# Shaping a minibinder against YbgC

The target was the acyl-CoA thioester hydrolase YbgC from Gammaproteobacteria.

Target sequence: MRTLHPFCWPVRIYYEDTDTGGIVYHANYLKYFERARTELLRSIGVHQHTLFEEHTAFVVRHMDIDFLKGARLDEELTVQTTVPEVRRATLTFCQDLVNSEGDVLCRATVKVACVDSEKMKPKSIPKSIQSEILSER

Starting binder sequence: RRRRLTLIALVQPRGVPARATFDVAGDFLYVTIRVRDPDDRLVSARARIPLFPDPDERERVRDLTVGGRDFRVILYFN

This is the structural model for those sequences.
Amino acid sequence: MRTLHPFCWPVRIYYEDTDTGGIVYHANYLKYFERARTELLRSIGVHQHTLFEEHTAFVVRHMDIDFLKGARLDEELTVQTTVPEVRRATLTFCQDLVNSEGDVLCRATVKVACVDSEKMKPKSIPKSIQSEILSER
Amino acid sequence: RRRRLTLIALVQPRGVPARATFDVAGDFLYVTIRVRDPDDRLVSARARIPLFPDPDERERVRDLTVGGRDFRVILYFN
């Protein structure tokens, strides 16, 4: 299994993210995960302009989510993300939403597939992008 | 049309532990939600949601009841 340090992205819970009892909507957890995946790619040089120039988008093909414990208003959280699998046309992310006490609130495995962003058809991950992802593993 | 699924969201009553899987296969999203009911039995439900939105459609909603709990799957398209 993967032994590399995870990419960490901070999340702050705002009032608008919670229900009337101050518990984060589960819809927001998936949003936090999606943003963390975007920021991971940005951190290794895969910016929006890189994706645009390569006519590339990543779409979810599979997601397994375990909702373990509710997050609360004003709680400081971190999404920890690793990329245990990089294939020709897919990436697999493992993501934990963790609070300051070390509890895992939500855990996900997400498989994304590369598609041509203009034609919306499957394609291989451009080599330039794949090289960036592999070099940082 | 060229709209594609960009985000999947799951809404449920507060604080209920659950597990969900989402699989895109062909023109469908397959959703399985697993939860424990009030008798502590592990129960699940599955739904198949079409991924061919109308040209103006930005979101699609599917409601499920699992273990006496109401869940809402929201698909966002771009």
């Amino acid at each position: 299994m993967r032994t590399l340090h995870p990419f960490c992205w901070p999340v702050r819970i705002y009032y608008e993210d919670t229900d009337t009892g101050g518990i984060v909507y589960h819809a927001n957890y998936l949003k936090y995960f999606e943003r963390a995946r975007t920021e991971l790619l940005r951190s290794i040089g895969v910016h929006q302009h890189t994706l645009f120039e390569e006519h590339t988008a990543f779409v979810v093909r599979h997601m397994d989510i375990d909702f373990l414990k509710g997050a609360r208003l004003d709680e400081e959280l971190t999404v920890q993300t690793t990329v245990p699998e990089v294939r020709r046309a897919t990436l697999t992310f493992c993501q934990d939403l963790v609070n300051s006490e070390g509890d895992v609130l939500c855990r996900a495995t997400v498989k994304v597939a590369c598609v041509d962003s203009e034609k919306m058809k499957p394609k291989s991950i451009p080599k330039s992008i794949q090289s960036e992802i592999l070099s940082e593993r | 049309r060229r709209r594609r699924l960009t985000l999947i969201a799951l809404v449920q009553p507060r604080g209920v532990p659950a597990r969900a899987t989402f699989d895109v296969a062909g023109d469908f999203l397959y959703v399985t939600i697993r939860v424990r009911d009030p008798d502590d039995r592990l129960v699940s439900a599955r739904a198949r949601i079409p991924l061919f939105p109308d040209p103006d459609e930005r979101e699609r909603v599917r409601d499920l009841t699992v273990g006496g709990r109401d869940f809402r799957v929201i698909l966002y398209f771009n």

Nothing was measured at the bench; all structures and effects on binding are computed predictions.

## The paired strands and their surroundings

Round 1 tried Asp23Trp in the binder's second strand, where the aspartate hydrogen-bonded to target His62. Computed against the starting design, the mutation was negative for binding. The tryptophan lay against His62, as did binder Thr21, but this packing apparently could not replace the hydrogen bond.

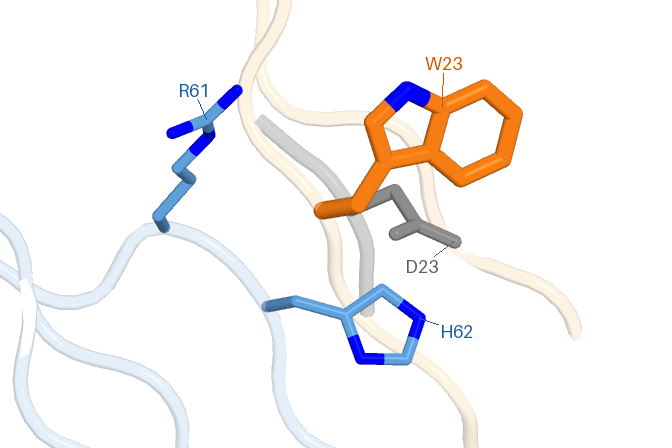
Asp23Trp beside target Arg61 and His62, with the old side chain gray, the new one orange and target residues blue. Only one of the repeated predictions is pictured each time, with dashes for its possible hydrogen bonds; the description keeps to bonds found in a majority of the models.

Round 2 combined Gln12Val and Thr21Val, whose original side chains rested on target His26 and Asp64, respectively. The pair likely left complex formation unaffected. Both valines kept those partners, and Val12 also reached target Phe67, so the extra hydrophobic surface seemed to buy little.

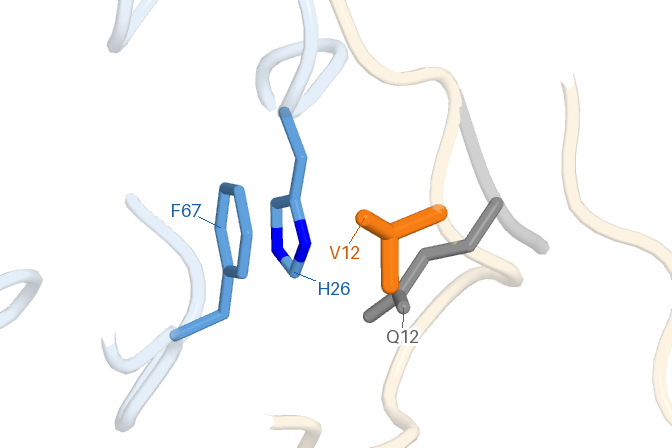
Gln12Val with target His26 and Phe67.

Round 3 paired Ala9Phe with Asp70Thr. Binder Ala9 grazed target Ala27 and Leu30, while Asp70 had no lasting contact. The pair was expected to weaken the complex. Phenylalanine engaged no more than alanine had, suggesting bulk with no pocket to fill, though Asp70Thr may have contributed.

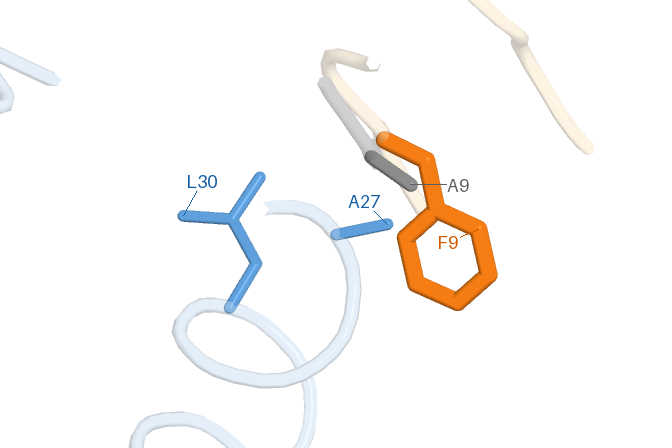
Ala9Phe with target Ala27 and Leu30.

Round 4 made Arg62His in the binder's fifth strand, away from the interface. The predicted change in binding was essentially nil. Histidine found no partner on the target either, which probably explains the indifference.

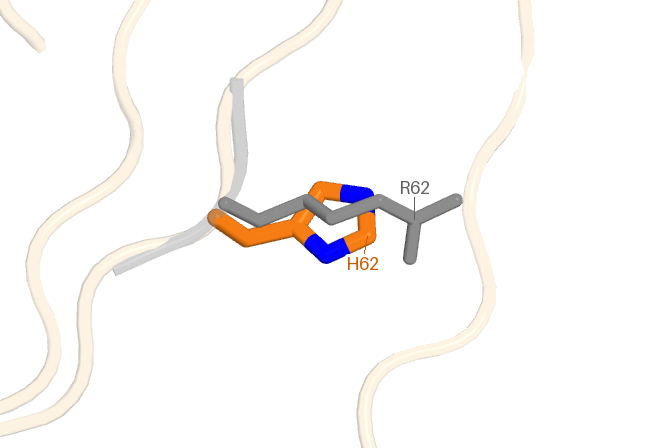
Binder Arg62His, with no target residue near enough to draw.

Round 5 returned to the binder aspartate that bonded with target His62, this time as Asp23Asn. Against the starting design, still the current lead, it computed as flat for binding. Asparagine preserved the hydrogen bond. Taken with the tryptophan result, this suggested that a compact polar partner mattered more than negative charge.

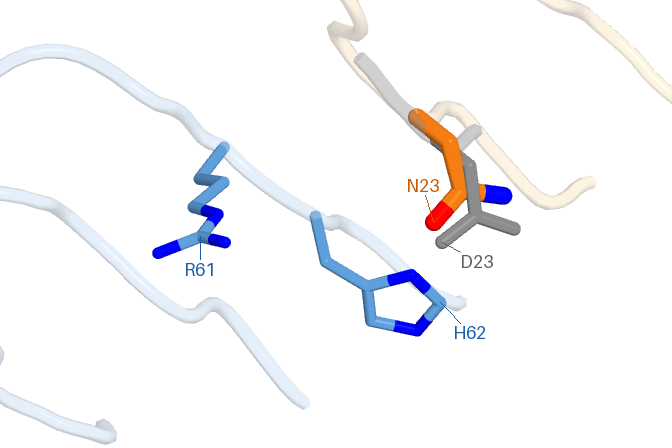
Asp23Asn with target Arg61 and His62.

## Around the target's hydrophobic strand face

Round 6 brought Arg2Leu and Ala20Ile. Binder Arg2 brushed target Glu118 and Met120, and Ala20 paired backbone to backbone with target Ile65. Together they likely made little difference to complex formation. Leu2 had no persistent contact, while Ile20 kept the pairing and met target Phe67, and binder Phe22 settled against Ile65. Gains and losses may have cancelled.

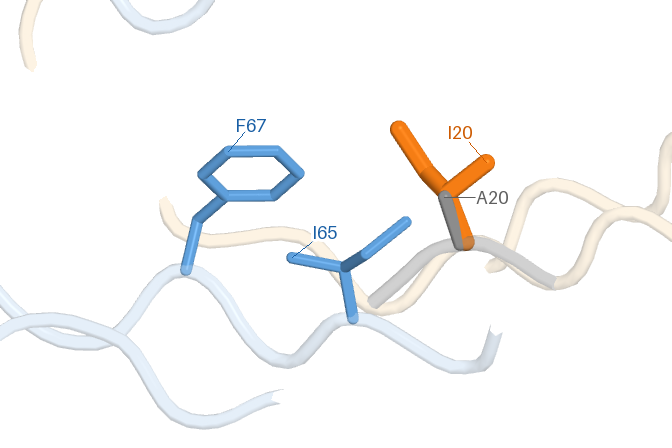
Ala20Ile with target Ile65 and Phe67.

In round 7, Phe22Trp enlarged a binder residue that both leaned on target Met63 and hydrogen-bonded to its backbone. This was expected to weaken the complex severely. The binder could no longer be placed reliably, so new contacts were unreadable. Plausibly the indole was too large for a site where the backbones must approach closely.

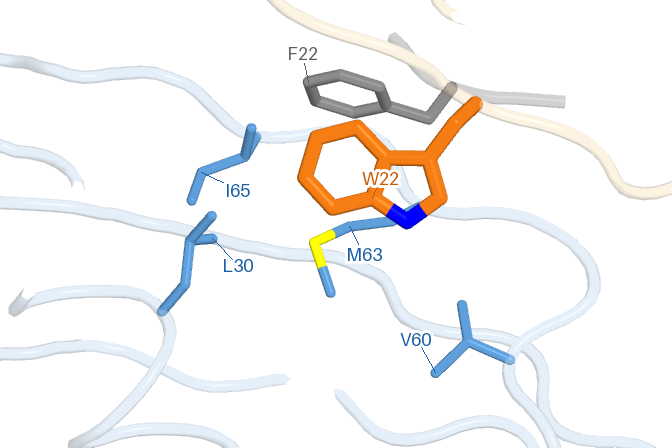
Phe22Trp with target Leu30, Val60, Met63 and Ile65.

Round 8 introduced Ala9Lys and Ala18Lys. The first alanine lightly touched target Ala27 and Leu30; the second paired with the backbone of target Phe67. Predicted binding fell sharply. Lys9 rested on Ala27 and Lys18 kept the backbone bond, so the contacts did not explain the loss. Long, charged side chains may have been costly to accommodate at either site.

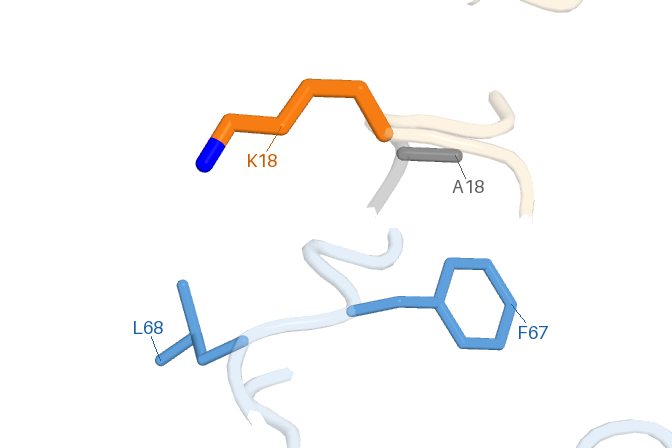
Ala18Lys with target Phe67 and Leu68.

Round 9 coupled Ile8Leu with Arg19Leu. Binder Ile8 sat against target Met63, while Arg19 formed a salt bridge with target Asp64 and lay along Asp66. Computed against the current lead, the pair was strongly negative for binding. No trustworthy bound arrangement emerged. Removing a positive charge beside the aspartates or reshaping the side chain against Met63 could each have been responsible.

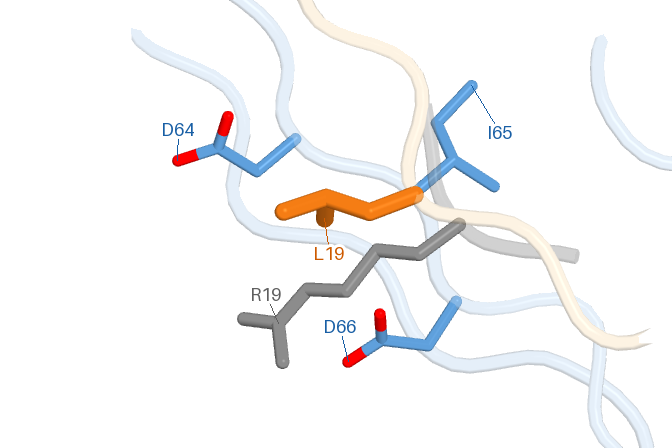
Arg19Leu with target Asp64, Ile65 and Asp66.

Round 10 tested Ala20Leu alone, at the binder position paired with target Ile65. It likely disfavored complex formation by a wide margin. Like isoleucine before it, leucine kept the backbone bond and reached target Phe67, and binder Thr21 gained a hydrogen bond to target Asp64. However, binder Leu7 and Ile8 came away from target Glu34 and Met63. Leucine branches farther from the backbone than isoleucine, and that shape may have displaced the binder's first strand.

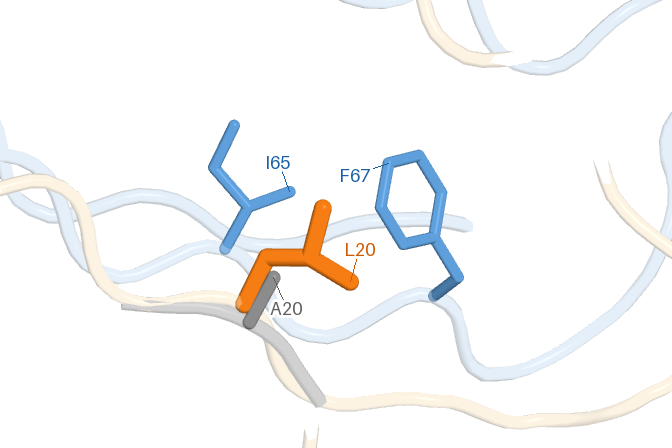
Ala20Leu with target Ile65 and Phe67.

## The binder's first strand and its flanking loops

Round 11 made Ala9Arg, replacing the methyl group that skimmed target Ala27 and Leu30. The complex was expected to be much weaker. Arginine hydrogen-bonded to target Asn28 and binder Val11 met Ala27, gains that did not account for the result. With phenylalanine and lysine also appearing in poorer designs, large side chains seemed ill suited here.

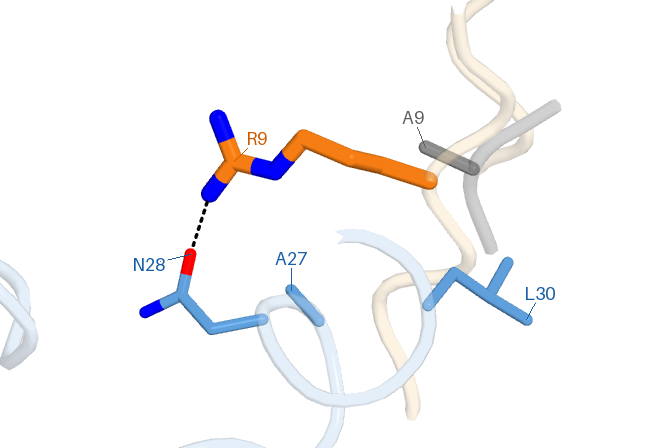
Ala9Arg with target Ala27, Asn28 and Leu30.

Round 12 tried Leu7Arg, where the leucine lay against Glu34 on the target's helix. The predicted change in binding was a decrease. Arginine formed no salt bridge and only glanced off target Glu34 and Lys31. Elsewhere, binder Arg14 shifted from target Ile23 to target Val24, and binder Thr21 bonded to target Asp64. Lost packing was the probable cost, perhaps compounded by the like charge of Lys31.

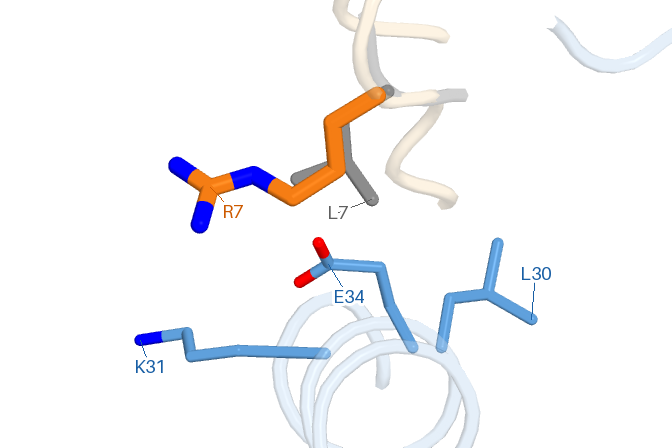
Leu7Arg with target Leu30, Lys31 and Glu34.

Round 13 combined Ala9Asn and Arg14Asp. Binder Ala9 had marginal contact with target Ala27 and Leu30, whereas Arg14 salt-bridged to target Asp19 and rested on Ile23. Computed against the current lead, the pair was positive for binding, and both mutations were carried forward.

Asn9 now lay against target Lys31, and Asp14 sat loosely by target Val24, His26 and Gly70. Binder Thr21 gained a hydrogen bond to target Asp64, and binder Phe22 closed onto target Ile65. Giving up the salt bridge may have let the strands seat better, or a modest polar residue may have suited the helix surface; neither mutation was tested alone.

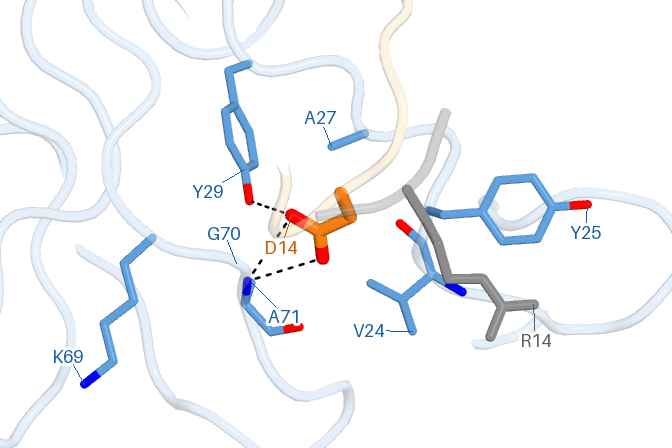
Arg14Asp with target Val24, Tyr25, Ala27, Tyr29, Lys69, Gly70 and Ala71.

Round 14 added Leu5Pro at a binder loop position with no stable target contact. It likely favored complex formation, and it joined the current lead. Proline had no lasting contact either, but binder Gln12 gained a backbone bond with target Ala27, binder Pro13 met target His26, and binder Phe22 gained a backbone hydrogen bond to target His62. Binder Arg19 lost its salt bridge to target Asp64. Proline restricts the backbone, so it may have acted indirectly, by steadying the entry to the first strand.

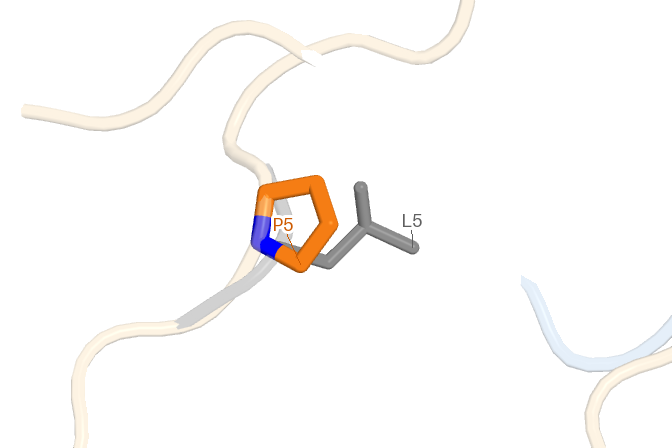
Leu5Pro, with no target residue near enough to draw.

Round 15 tried Arg4Leu and Arg60Leu. Binder Arg4 lay across target Val59 and Met120, while binder Arg60 had no regular partner. The pair was expected to leave the complex about unchanged and was not kept. Leu4 retained only Val59, and Leu60 stayed unengaged. Binder Pro5 gained a backbone bond with target Val60, binder Asn9 replaced Leu10 against target Leu30, and binder Arg2 neared the like-charged target Arg61. The recent Gln12 and Pro13 contacts disappeared, so the changes apparently balanced.

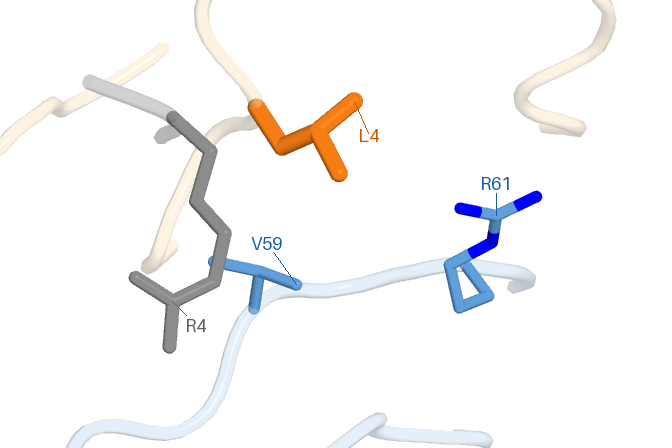
Arg4Leu with target Val59 and Arg61, the old binder laid onto the new pose.

Round 16 made Ile8Val, shortening the binder side chain that rested on target Met63. Predicted binding dropped steeply. Valine lost Met63 and merely brushed target Leu30. Binder Leu7 and Leu10 left target Glu34 and Leu30, and binder Gln12 lost its bond to target Ala27, although binder Arg19 regained its bridge to target Asp64. Isoleucine's extra carbon seemed to anchor the whole first strand.

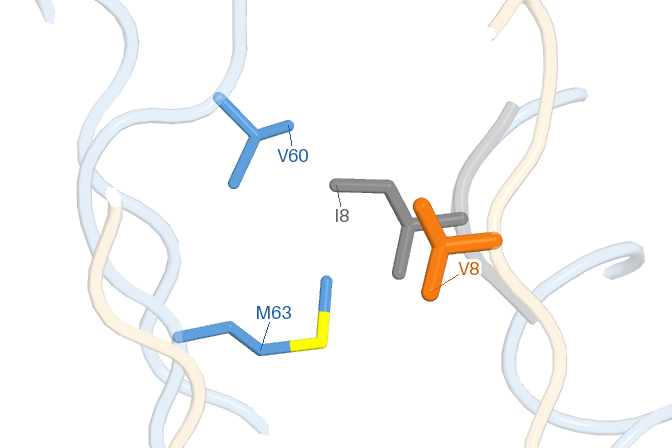
Ile8Val with target Val60 and Met63.

## The whole interface

The best design came from round 14 and carried Leu5Pro, Ala9Asn and Arg14Asp. It was predicted to bind far better than the start, with a confidently modelled interface.

Final binder sequence: RRRRPTLINLVQPDGVPARATFDVAGDFLYVTIRVRDPDDRLVSARARIPLFPDPDERERVRDLTVGGRDFRVILYFN

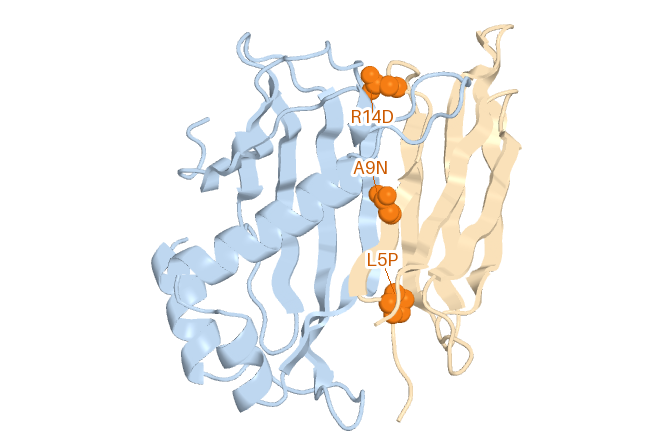
The final complex, with the target pale blue, the binder pale orange and side chains that differ from the start as orange spheres.

The predictions favored a binder that paired its backbone with the target's strand, through binder Ala18, Ala20, Phe22 and Val24 opposite target Phe67, Ile65, Met63 and Arg61. Hydrophobic support came from binder Ile8 and Phe22 on target Met63, Leu10 on target Leu30 and Phe67, and Leu7 on target Glu34. On the polar face, binder position 23 suited aspartate or asparagine for target His62, while binder Thr21 and Arg19 engaged target Asp64 and Asp66.

They also favored proline at binder position 5, and Asn9 together with Asp14. In the final model, Asn9 hydrogen-bonded to target Asn28, and Asp14 to target Tyr29 and the backbones of Tyr25 and Ala71. They disfavored shortening binder Ile8, tryptophan at 22 or 23, leucine at 20, and arginine at 7 or 9, even where the replacement offered a new contact.